A minibinder against a PqqD family protein

The target was a PqqD family protein from unclassified Deltaproteobacteria, possibly a single domain of it, and the starting design was a 67-residue minibinder.

Target sequence: MNGNPVQVEGLEINEVVDGFIIYDSKTDRVHVLNHTAAFILQLCNGKHSIEEILEITQKAYSLPSIPEAEIREHVDRLTKEGLIRYD

Starting design: MIKYFINFLKYFLKDLKEGRKFNIKKYIKELKFVKKALKRGVKIIVIGYDEEAQKAVDELVEKVKNL

Structure prediction before any mutation:
Amino acid sequence: MNGNPVQVEGLEINEVVDGFIIYDSKTDRVHVLNHTAAFILQLCNGKHSIEEILEITQKAYSLPSIPEAEIREHVDRLTKEGLIRYD
Amino acid sequence: MIKYFINFLKYFLKDLKEGRKFNIKKYIKELKFVKKALKRGVKIIVIGYDEEAQKAVDELVEKVKNL
Repeated sequence: MNGNPVQVEGLEINEVVDGFIIYDSKTDRVHVLNHTAAFILQLCNGKHSIEEILEITQKAYSLPSIPEAEIREHVDRLTKEGLIRYD
Repeated sequence: MIKYFINFLKYFLKDLKEGRKFNIKKYIKELKFVKKALKRGVKIIVIGYDEEAQKAVDELVEKVKNL
């Protein structure tokens, strides 16, 4: 409702085999994201609404559906931990 | 865009198959800032992993901080 999710500024993102390891210098915290969370964070670039992120992930689907609840949970967790904000 | 979707499916399936375990110890050697963060006792938050992964990371941070 209130704009598109966008990754906060100032994050040092390190792509690793297991996903991302992120240092946030503003909070002095390290965040470790699995591959799914890392992919969702990459979609949070200000250009996609939550509904569009759901469509992008679901439309990649010619396979079993990715539960909407799981995607929303990852977005909510990224918001709670301060890695994304709504634009 | 097709490449992006293929990579997403690969990553999602990998997370499902390999479980939700995480071992930060292998990254201590690879990423210097991780070692420094552990020594400072900073909060390390795991996302997309289970509670046991978060607990293991929290325990490791406490061990390193007390050395």

The binder's strand, from Lys43 to Ile47, paired through backbone hydrogen bonds with the target's Val30, Val32 and Asn34. Its first helix lay against the target's His35, Thr36, Phe39 and Ala60, while its second helix and the preceding loop covered the target's Asn14, Val16, Ile21 and Tyr23. The binder's Arg40 formed a salt bridge with the target's Asp28.

All structures and outcomes here were computed, and none was confirmed by experiment. Each round made a swap in the best design so far, called the reference, and was judged against it.

Round 1. I24M versus the reference, still the starting design, was predicted to be equivalent. The binder's Ile24 sat in a loop without steady target contact, and methionine only grazed the target's Val32. The swap was not kept.

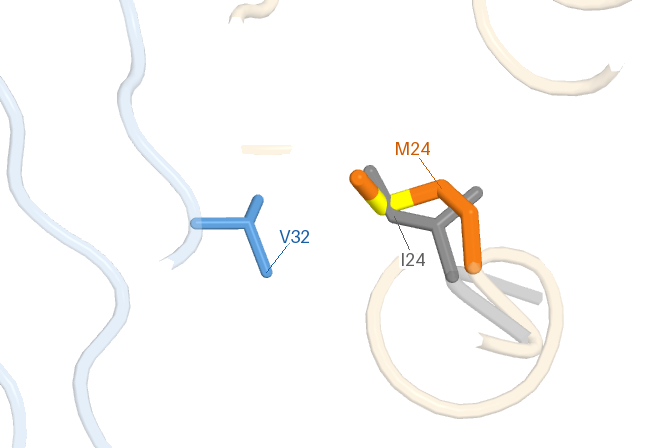
I24M near the target's Val32, with the old side chain in gray, the new one in orange and target residues in blue. These views use one predicted model apiece and draw its polar contacts as dashes; the text follows the consensus of the predictions, so the two can differ.

Round 2. The predicted binding outcome for F22I, compared with the reference, was a wash. The binder's loop residue Phe22 had rested on the target's Val32, whereas isoleucine made no lasting contact. The pose also shifted: the first helix gave up contacts with the target's His35, Phe39 and Ala60 and found Asn14, Tyr23 and Val30. Those losses and gains may have balanced, and the reference stood.

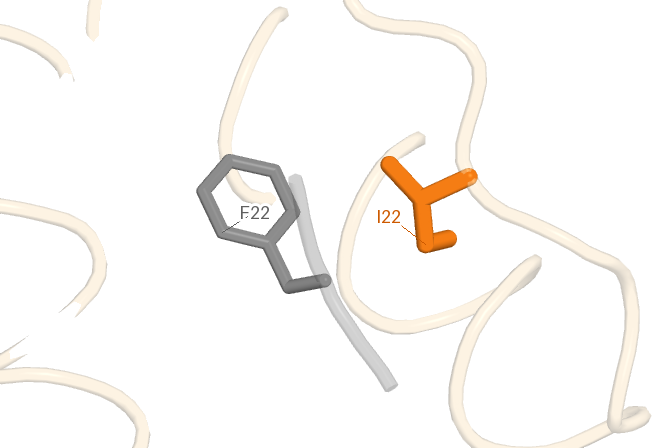
F22I, with the old binder laid onto the new pose and no target residue close enough to draw.

Round 3. Once I28P was made, the binder was expected to grip the target more tightly than the reference did. Neither residue at this position in the second helix held a steady target contact. The first helix moved much as in round 2, so that move alone could not explain the gain. Proline restricts the backbone and may have acted through the binder's own shape. I28P was carried forward.

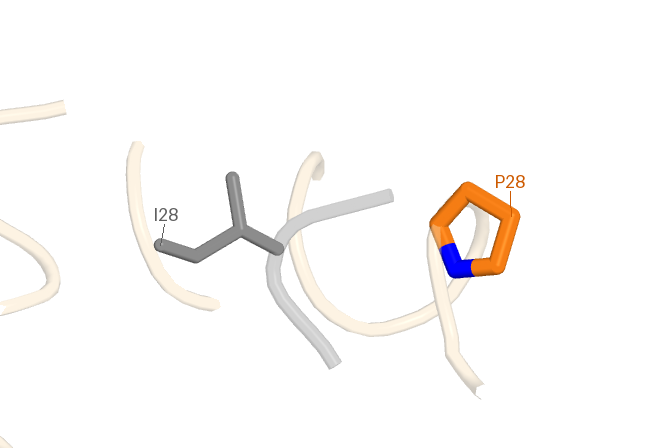
I28P, with the old binder laid onto the new pose and no target residue close enough to draw.

Round 4. K43W was predicted to bind more weakly than the new reference. Like lysine, tryptophan at this strand position kept the backbone bond to the target's Val30, and it added one to Asp28. Elsewhere the binder's Lys17 left the target's Val17. A bulky aromatic may have suited this charged neighborhood less well than lysine, though the contacts gave no clear cause.

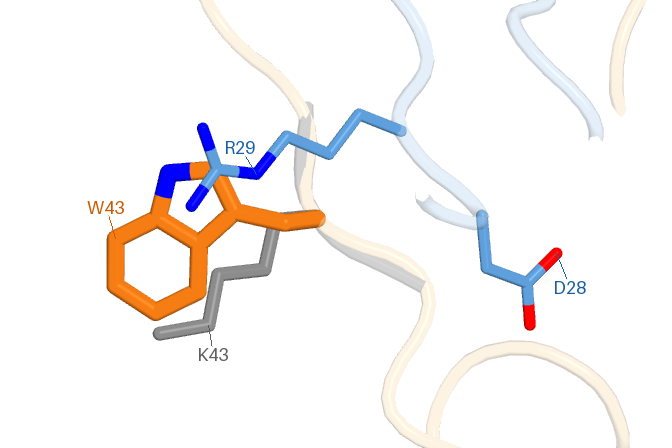
K43W beside the target's Asp28 and Arg29.

Round 5. For G48F, the computed outcome against the reference was a loss. The binder's Gly48, just past the strand, made a backbone bond to the target's Asn34. Phenylalanine kept it and reached the target's Glu73, His74 and Arg77, but the binder's Ile45 lost the target's Glu81, and its Val46 lost a backbone bond to Arg77. Making room for the ring probably disturbed the strand.

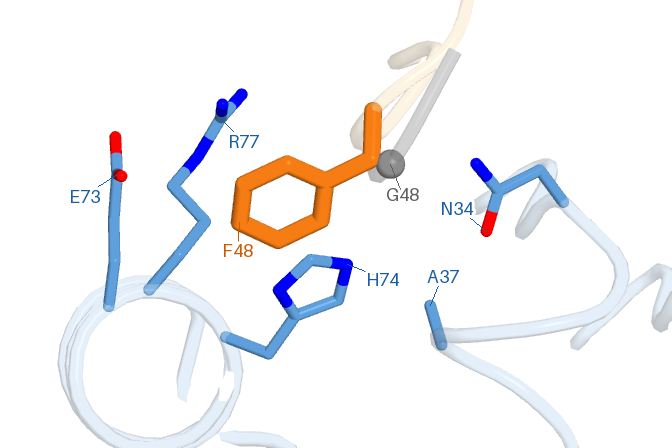
G48F among the target's Asn34, Ala37, Glu73, His74 and Arg77.

Round 6. With I6S, the modelled grip was about as tight as the reference's. In the first helix, Ile6 had lain against the target's Asn14 and Ile21. Serine stayed against Asn14 and hydrogen-bonded to it, but lost Ile21. The binder's Ile2 picked up both target residues, perhaps offsetting contacts lost farther along the helix. The swap was not kept.

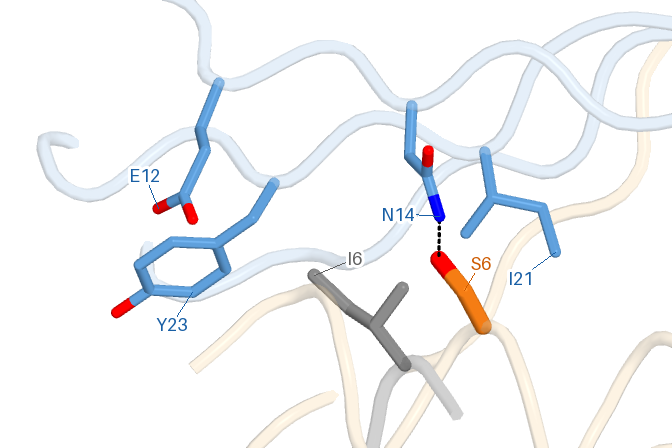
I6S near the target's Glu12, Asn14, Ile21 and Tyr23.

Round 7. A53L versus the reference came out stronger in the prediction. Ala53, in the binder's third helix, had no steady target contact, while leucine lightly brushed the target's Val32 and Asn34. The binder's Ile47 gained the target's His31 and Ala37, and its Leu13 gained Val16, although Tyr49 left Val32 and Leu33. The larger side chain may have helped seat its neighbors. The reference became I28P/A53L.

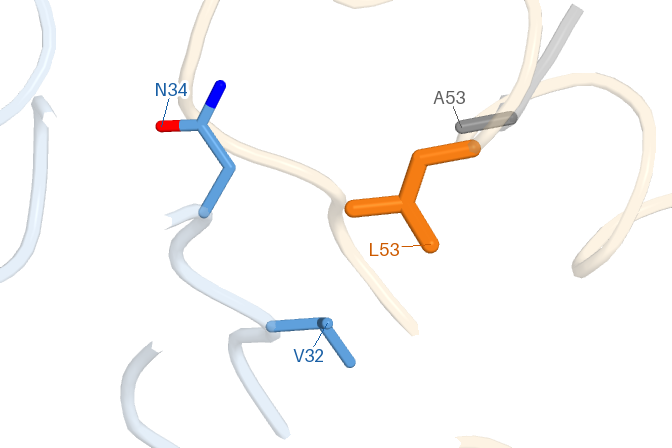
A53L beside the target's Val32 and Asn34.

Round 8. The predicted outcome for I47K, relative to the reference, was a large loss. The binder's Ile47 had nestled among the target's His31, Leu33, Ala37, Arg77, Leu78 and Glu81. Lysine hydrogen-bonded to His31 but lost Ala37, Arg77, Leu78 and the backbone bond to Asn34. This largely nonpolar pocket probably needed a compact hydrophobe, and burying a charge is costly.

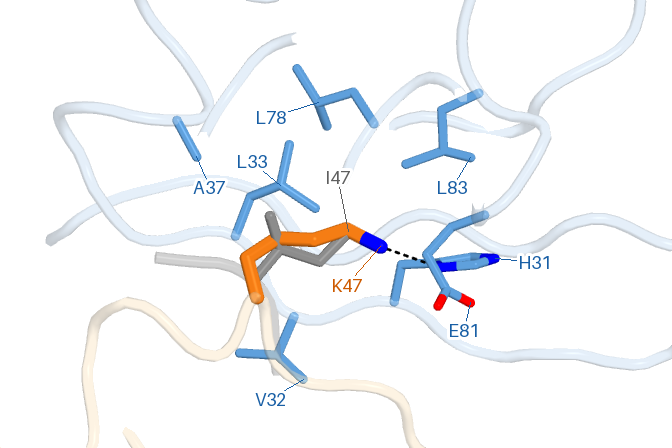
I47K among the target's His31, Leu33, Ala37, Leu78, Glu81 and Leu83.

Round 9. Once L9V was made, the binder was expected to hold the target more loosely than the reference did. Both residues touched the target's Ile21 from the first helix, but the binder's Leu13 now lost the target's Val16. Valine is shorter and less favorable in helices, and either property could have loosened the fit.

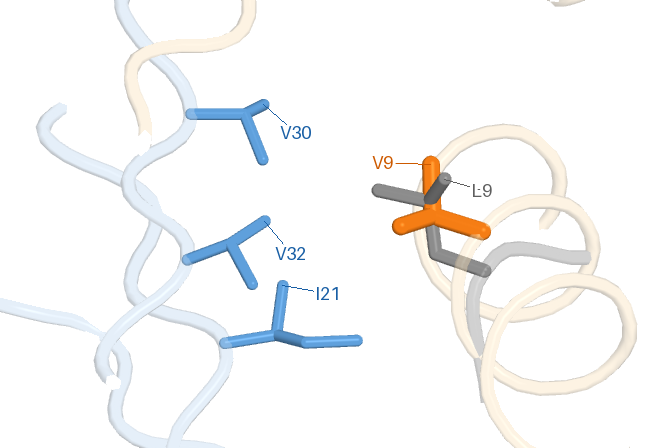
L9V near the target's Ile21, Val30 and Val32.

Round 10. V46M and the reference were predicted to be equivalent. The binder's strand residue Val46 had only skimmed the target's Val32 and Arg77. Methionine settled against Val32 and made a backbone bond to Arg77, but the binder's Leu13 lost the target's Val16 and Val32. The exchange apparently brought no net benefit, and valine stayed.

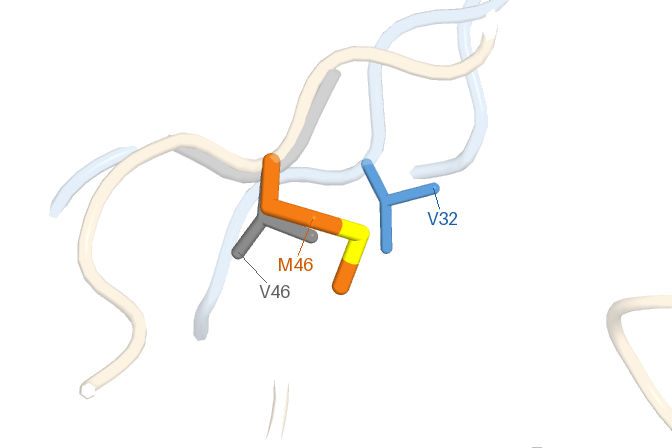
V46M beside the target's Val32.

Round 11. For I6Y, the computed binding outcome was a loss against the reference. Tyrosine touched the target's Asn14 and Ile21, as isoleucine had. However, the binder's Leu13 lost the target's Val16 and its Ile47 lost Ala37, suggesting that the ring nudged the binder out of place without reaching any new partner.

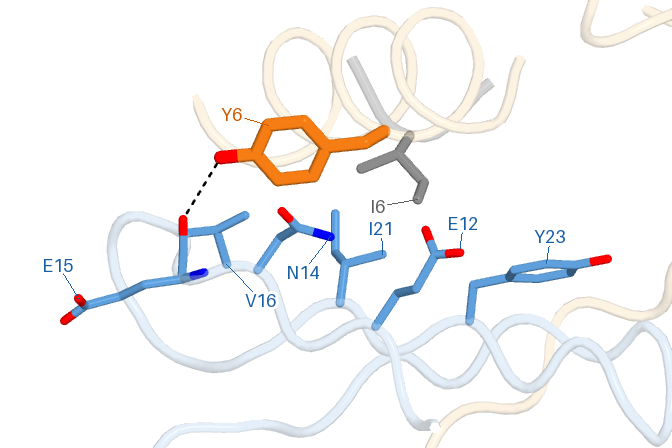
I6Y near the target's Asn14, Val16, Ile21 and Tyr23.

Round 12. With G48L, the predicted grip was far looser than the reference's. Glycine had sat lightly against the target's Asn34, Ala37 and His74. Leucine pressed on Glu73 and His74, while the binder's Ile47 lost its backbone bond to the target's Asn34. As in round 5, a bulky side chain here seemed to make contacts at the strand's expense.

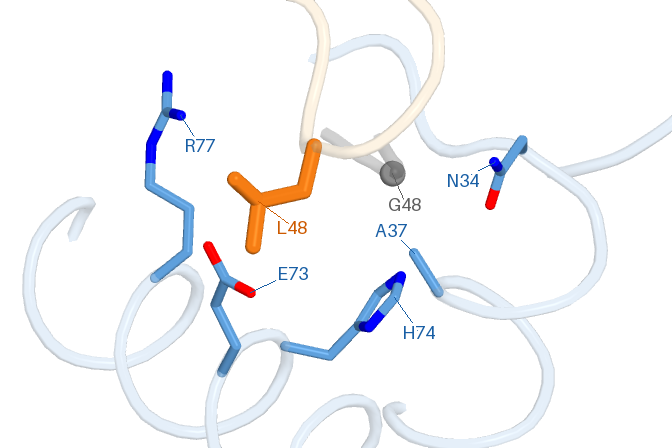
G48L among the target's Asn34, Ala37, Glu73, His74 and Arg77.

Round 13. V46I versus the reference was computed to be equivalent. Isoleucine made a backbone bond to the target's Arg77, where valine had only faint contact, while the binder lost some packing against the target's Ile21, Val32 and Ala37. Together with round 10, this suggested that the position tolerated larger hydrophobes without rewarding them. Valine was again retained.

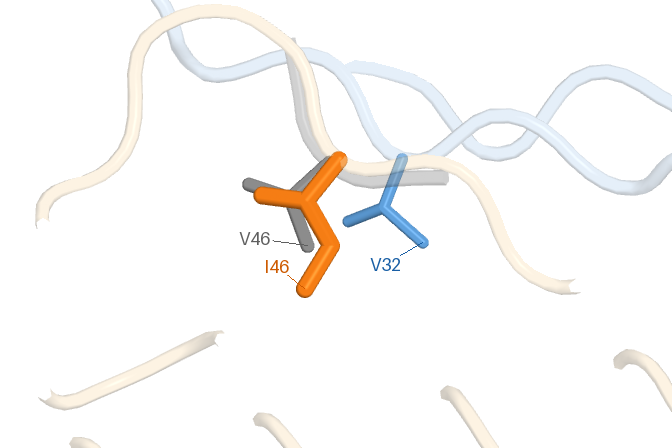
V46I beside the target's Val32.

Round 14. The predicted outcome for I45E, compared with the reference, was a loss. The binder's Ile45 had lain across the target's Arg29, His31 and Glu81. Glutamate preserved the strand pairing and formed a salt bridge with the target's Arg77, but gave up packing against Arg29 and Glu81 and put its negative charge near Glu81. Repulsion and lost packing probably outweighed the salt bridge.

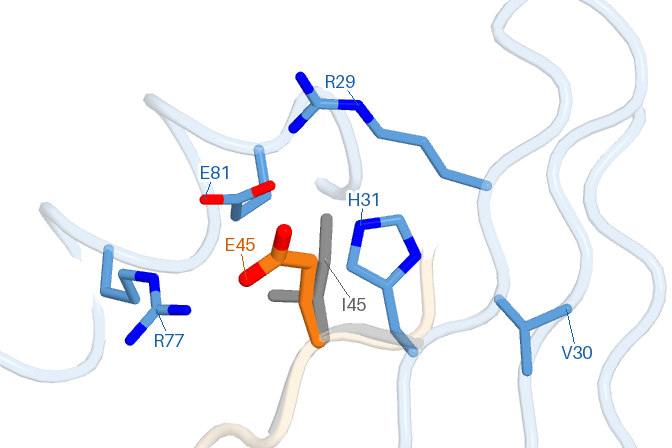
I45E among the target's Arg29, His31, Arg77 and Glu81.

Round 15. Once I44V was made, the binder was expected to grip about as tightly as the reference. Both residues at this strand position just brushed the target's Val30 and Val32, though the binder's Phe5 lost Val30. Valine, also branched and well suited to strands, seemed an adequate substitute, but it was not adopted.

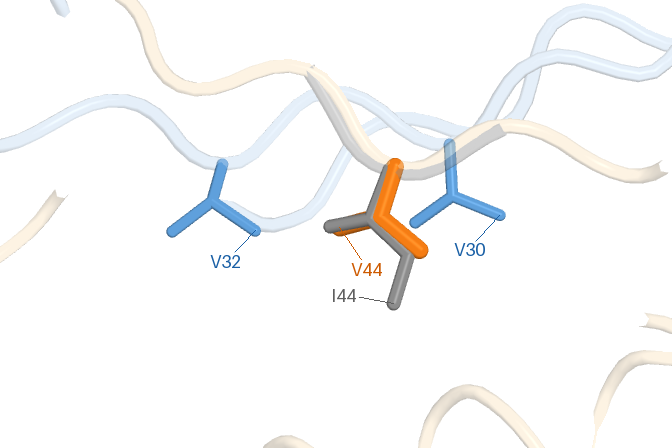
I44V beside the target's Val30 and Val32.

Round 16. I6S, now tried against the I28P/A53L reference, was predicted to be weaker. Serine again hydrogen-bonded to the target's Asn14, but lost isoleucine's packing against both Asn14 and Ile21. The binder's Ile2 gained nothing this time, and its Leu13 left the target's Val16 and Val32. The contrast with round 6 suggested that serine was tolerable only when neighbors compensated.

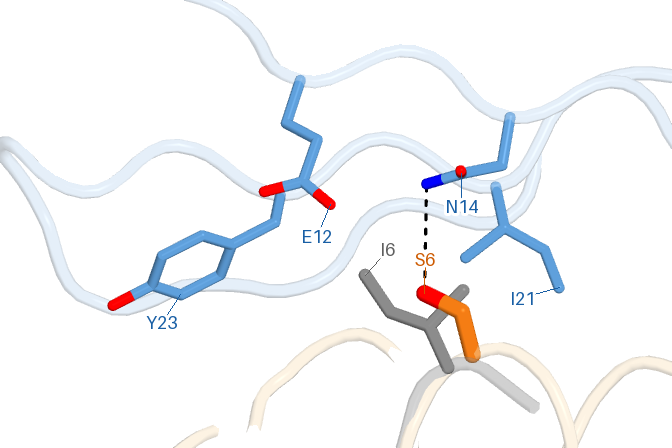
I6S in the I28P/A53L design, near the target's Glu12, Asn14, Ile21 and Tyr23.

Round 17. For I44W, the computed outcome against the reference was a large loss. Tryptophan leaned on the target's Val30, which isoleucine had only grazed. Despite some new contacts nearby, the binder's Leu13, Lys17 and Ile47 lost the target's Val16, Val17 and Ala37, respectively. Since valine had been tolerated, excess bulk between the helix and the strand was a plausible cause.

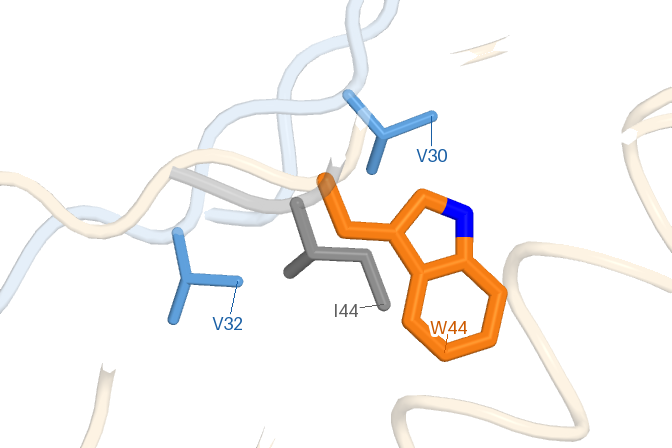
I44W beside the target's Val30 and Val32.

Round 18. With Y49F, the binder was predicted to grip more tightly than the reference did. Both rings lay against the target's Glu73 and His74 from the loop after the strand, and the binder's Asp50 gained a hydrogen bond to the target's Asn34. Removing the hydroxyl may have let the loop settle better while keeping its aromatic contact. Y49F was carried forward.

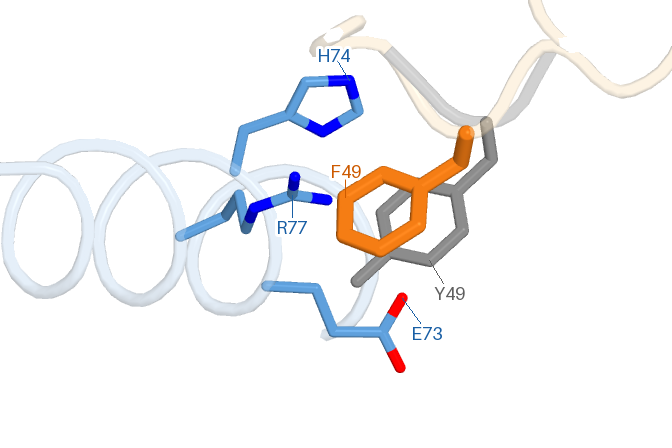
Y49F near the target's Glu73, His74 and Arg77.

Round 19. V42A versus the I28P/A53L/Y49F reference was predicted to be weaker. The binder's Val42, just before the strand, had lightly touched the target's Asp28 and Val30. Alanine retained only Asp28, and the binder's Lys43 gained a backbone bond to that residue. Even light hydrophobic cover of Val30 may have mattered, so valine stayed.

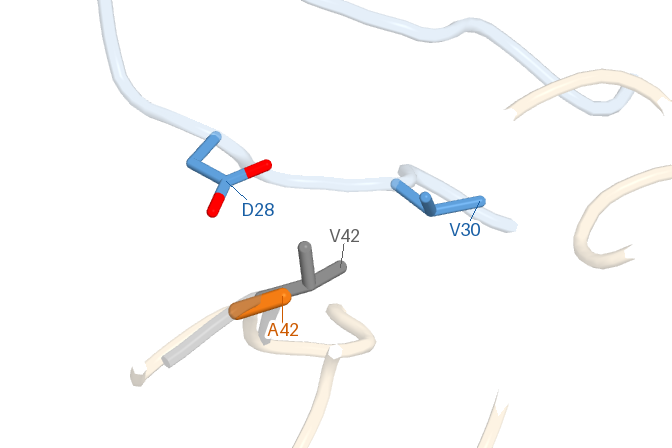
V42A beside the target's Asp28 and Val30.

The best design overall was I28P/A53L/Y49F. It was predicted to bind far better than the start, and its interface was modelled with confidence.

Final design: MIKYFINFLKYFLKDLKEGRKFNIKKYPKELKFVKKALKRGVKIIVIGFDEELQKAVDELVEKVKNL

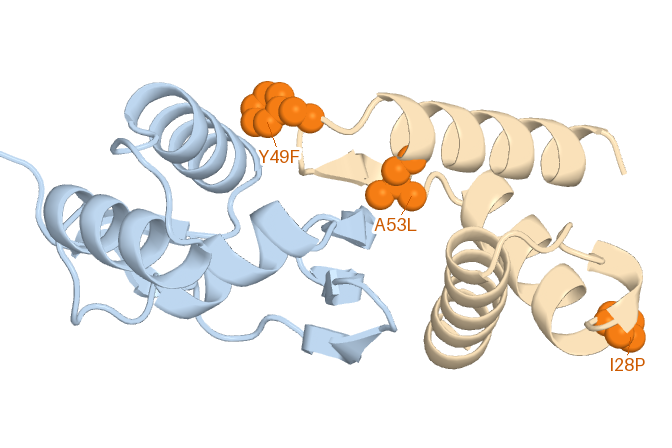
The whole final complex, with the target in pale blue, the binder in pale orange and the side chains that differ from the start as orange spheres.

For this target, the predictions favored a binder strand paired with the target's Val30, Val32 and Asn34. On that strand they favored isoleucine at 47, in the pocket by the target's Leu33, Ala37 and Leu78, and isoleucine at 45, across His31 and Glu81. Modest hydrophobes suited binder positions 44 and 46, with valine preferred to alanine at 42 and lysine to tryptophan at 43. Beyond the strand, they favored glycine at 48, phenylalanine at 49 against the target's Glu73 and His74, and leucine at 53 near Asn34.

The binder's first helix did best with medium aliphatic side chains, Ile6 and Leu9, over the target's Ile21. Leu13 lay alongside them, and its contact with the target's Val16 disappeared in many of the weaker predictions. Proline was favored at binder position 28, though it made no steady contact itself.

The predictions argued against charge at binder positions 45 and 47, bulk at 6, 44 and 48, and trimming at 9 and 42. A new contact or salt bridge tended not to pay when it disturbed the packing already in place.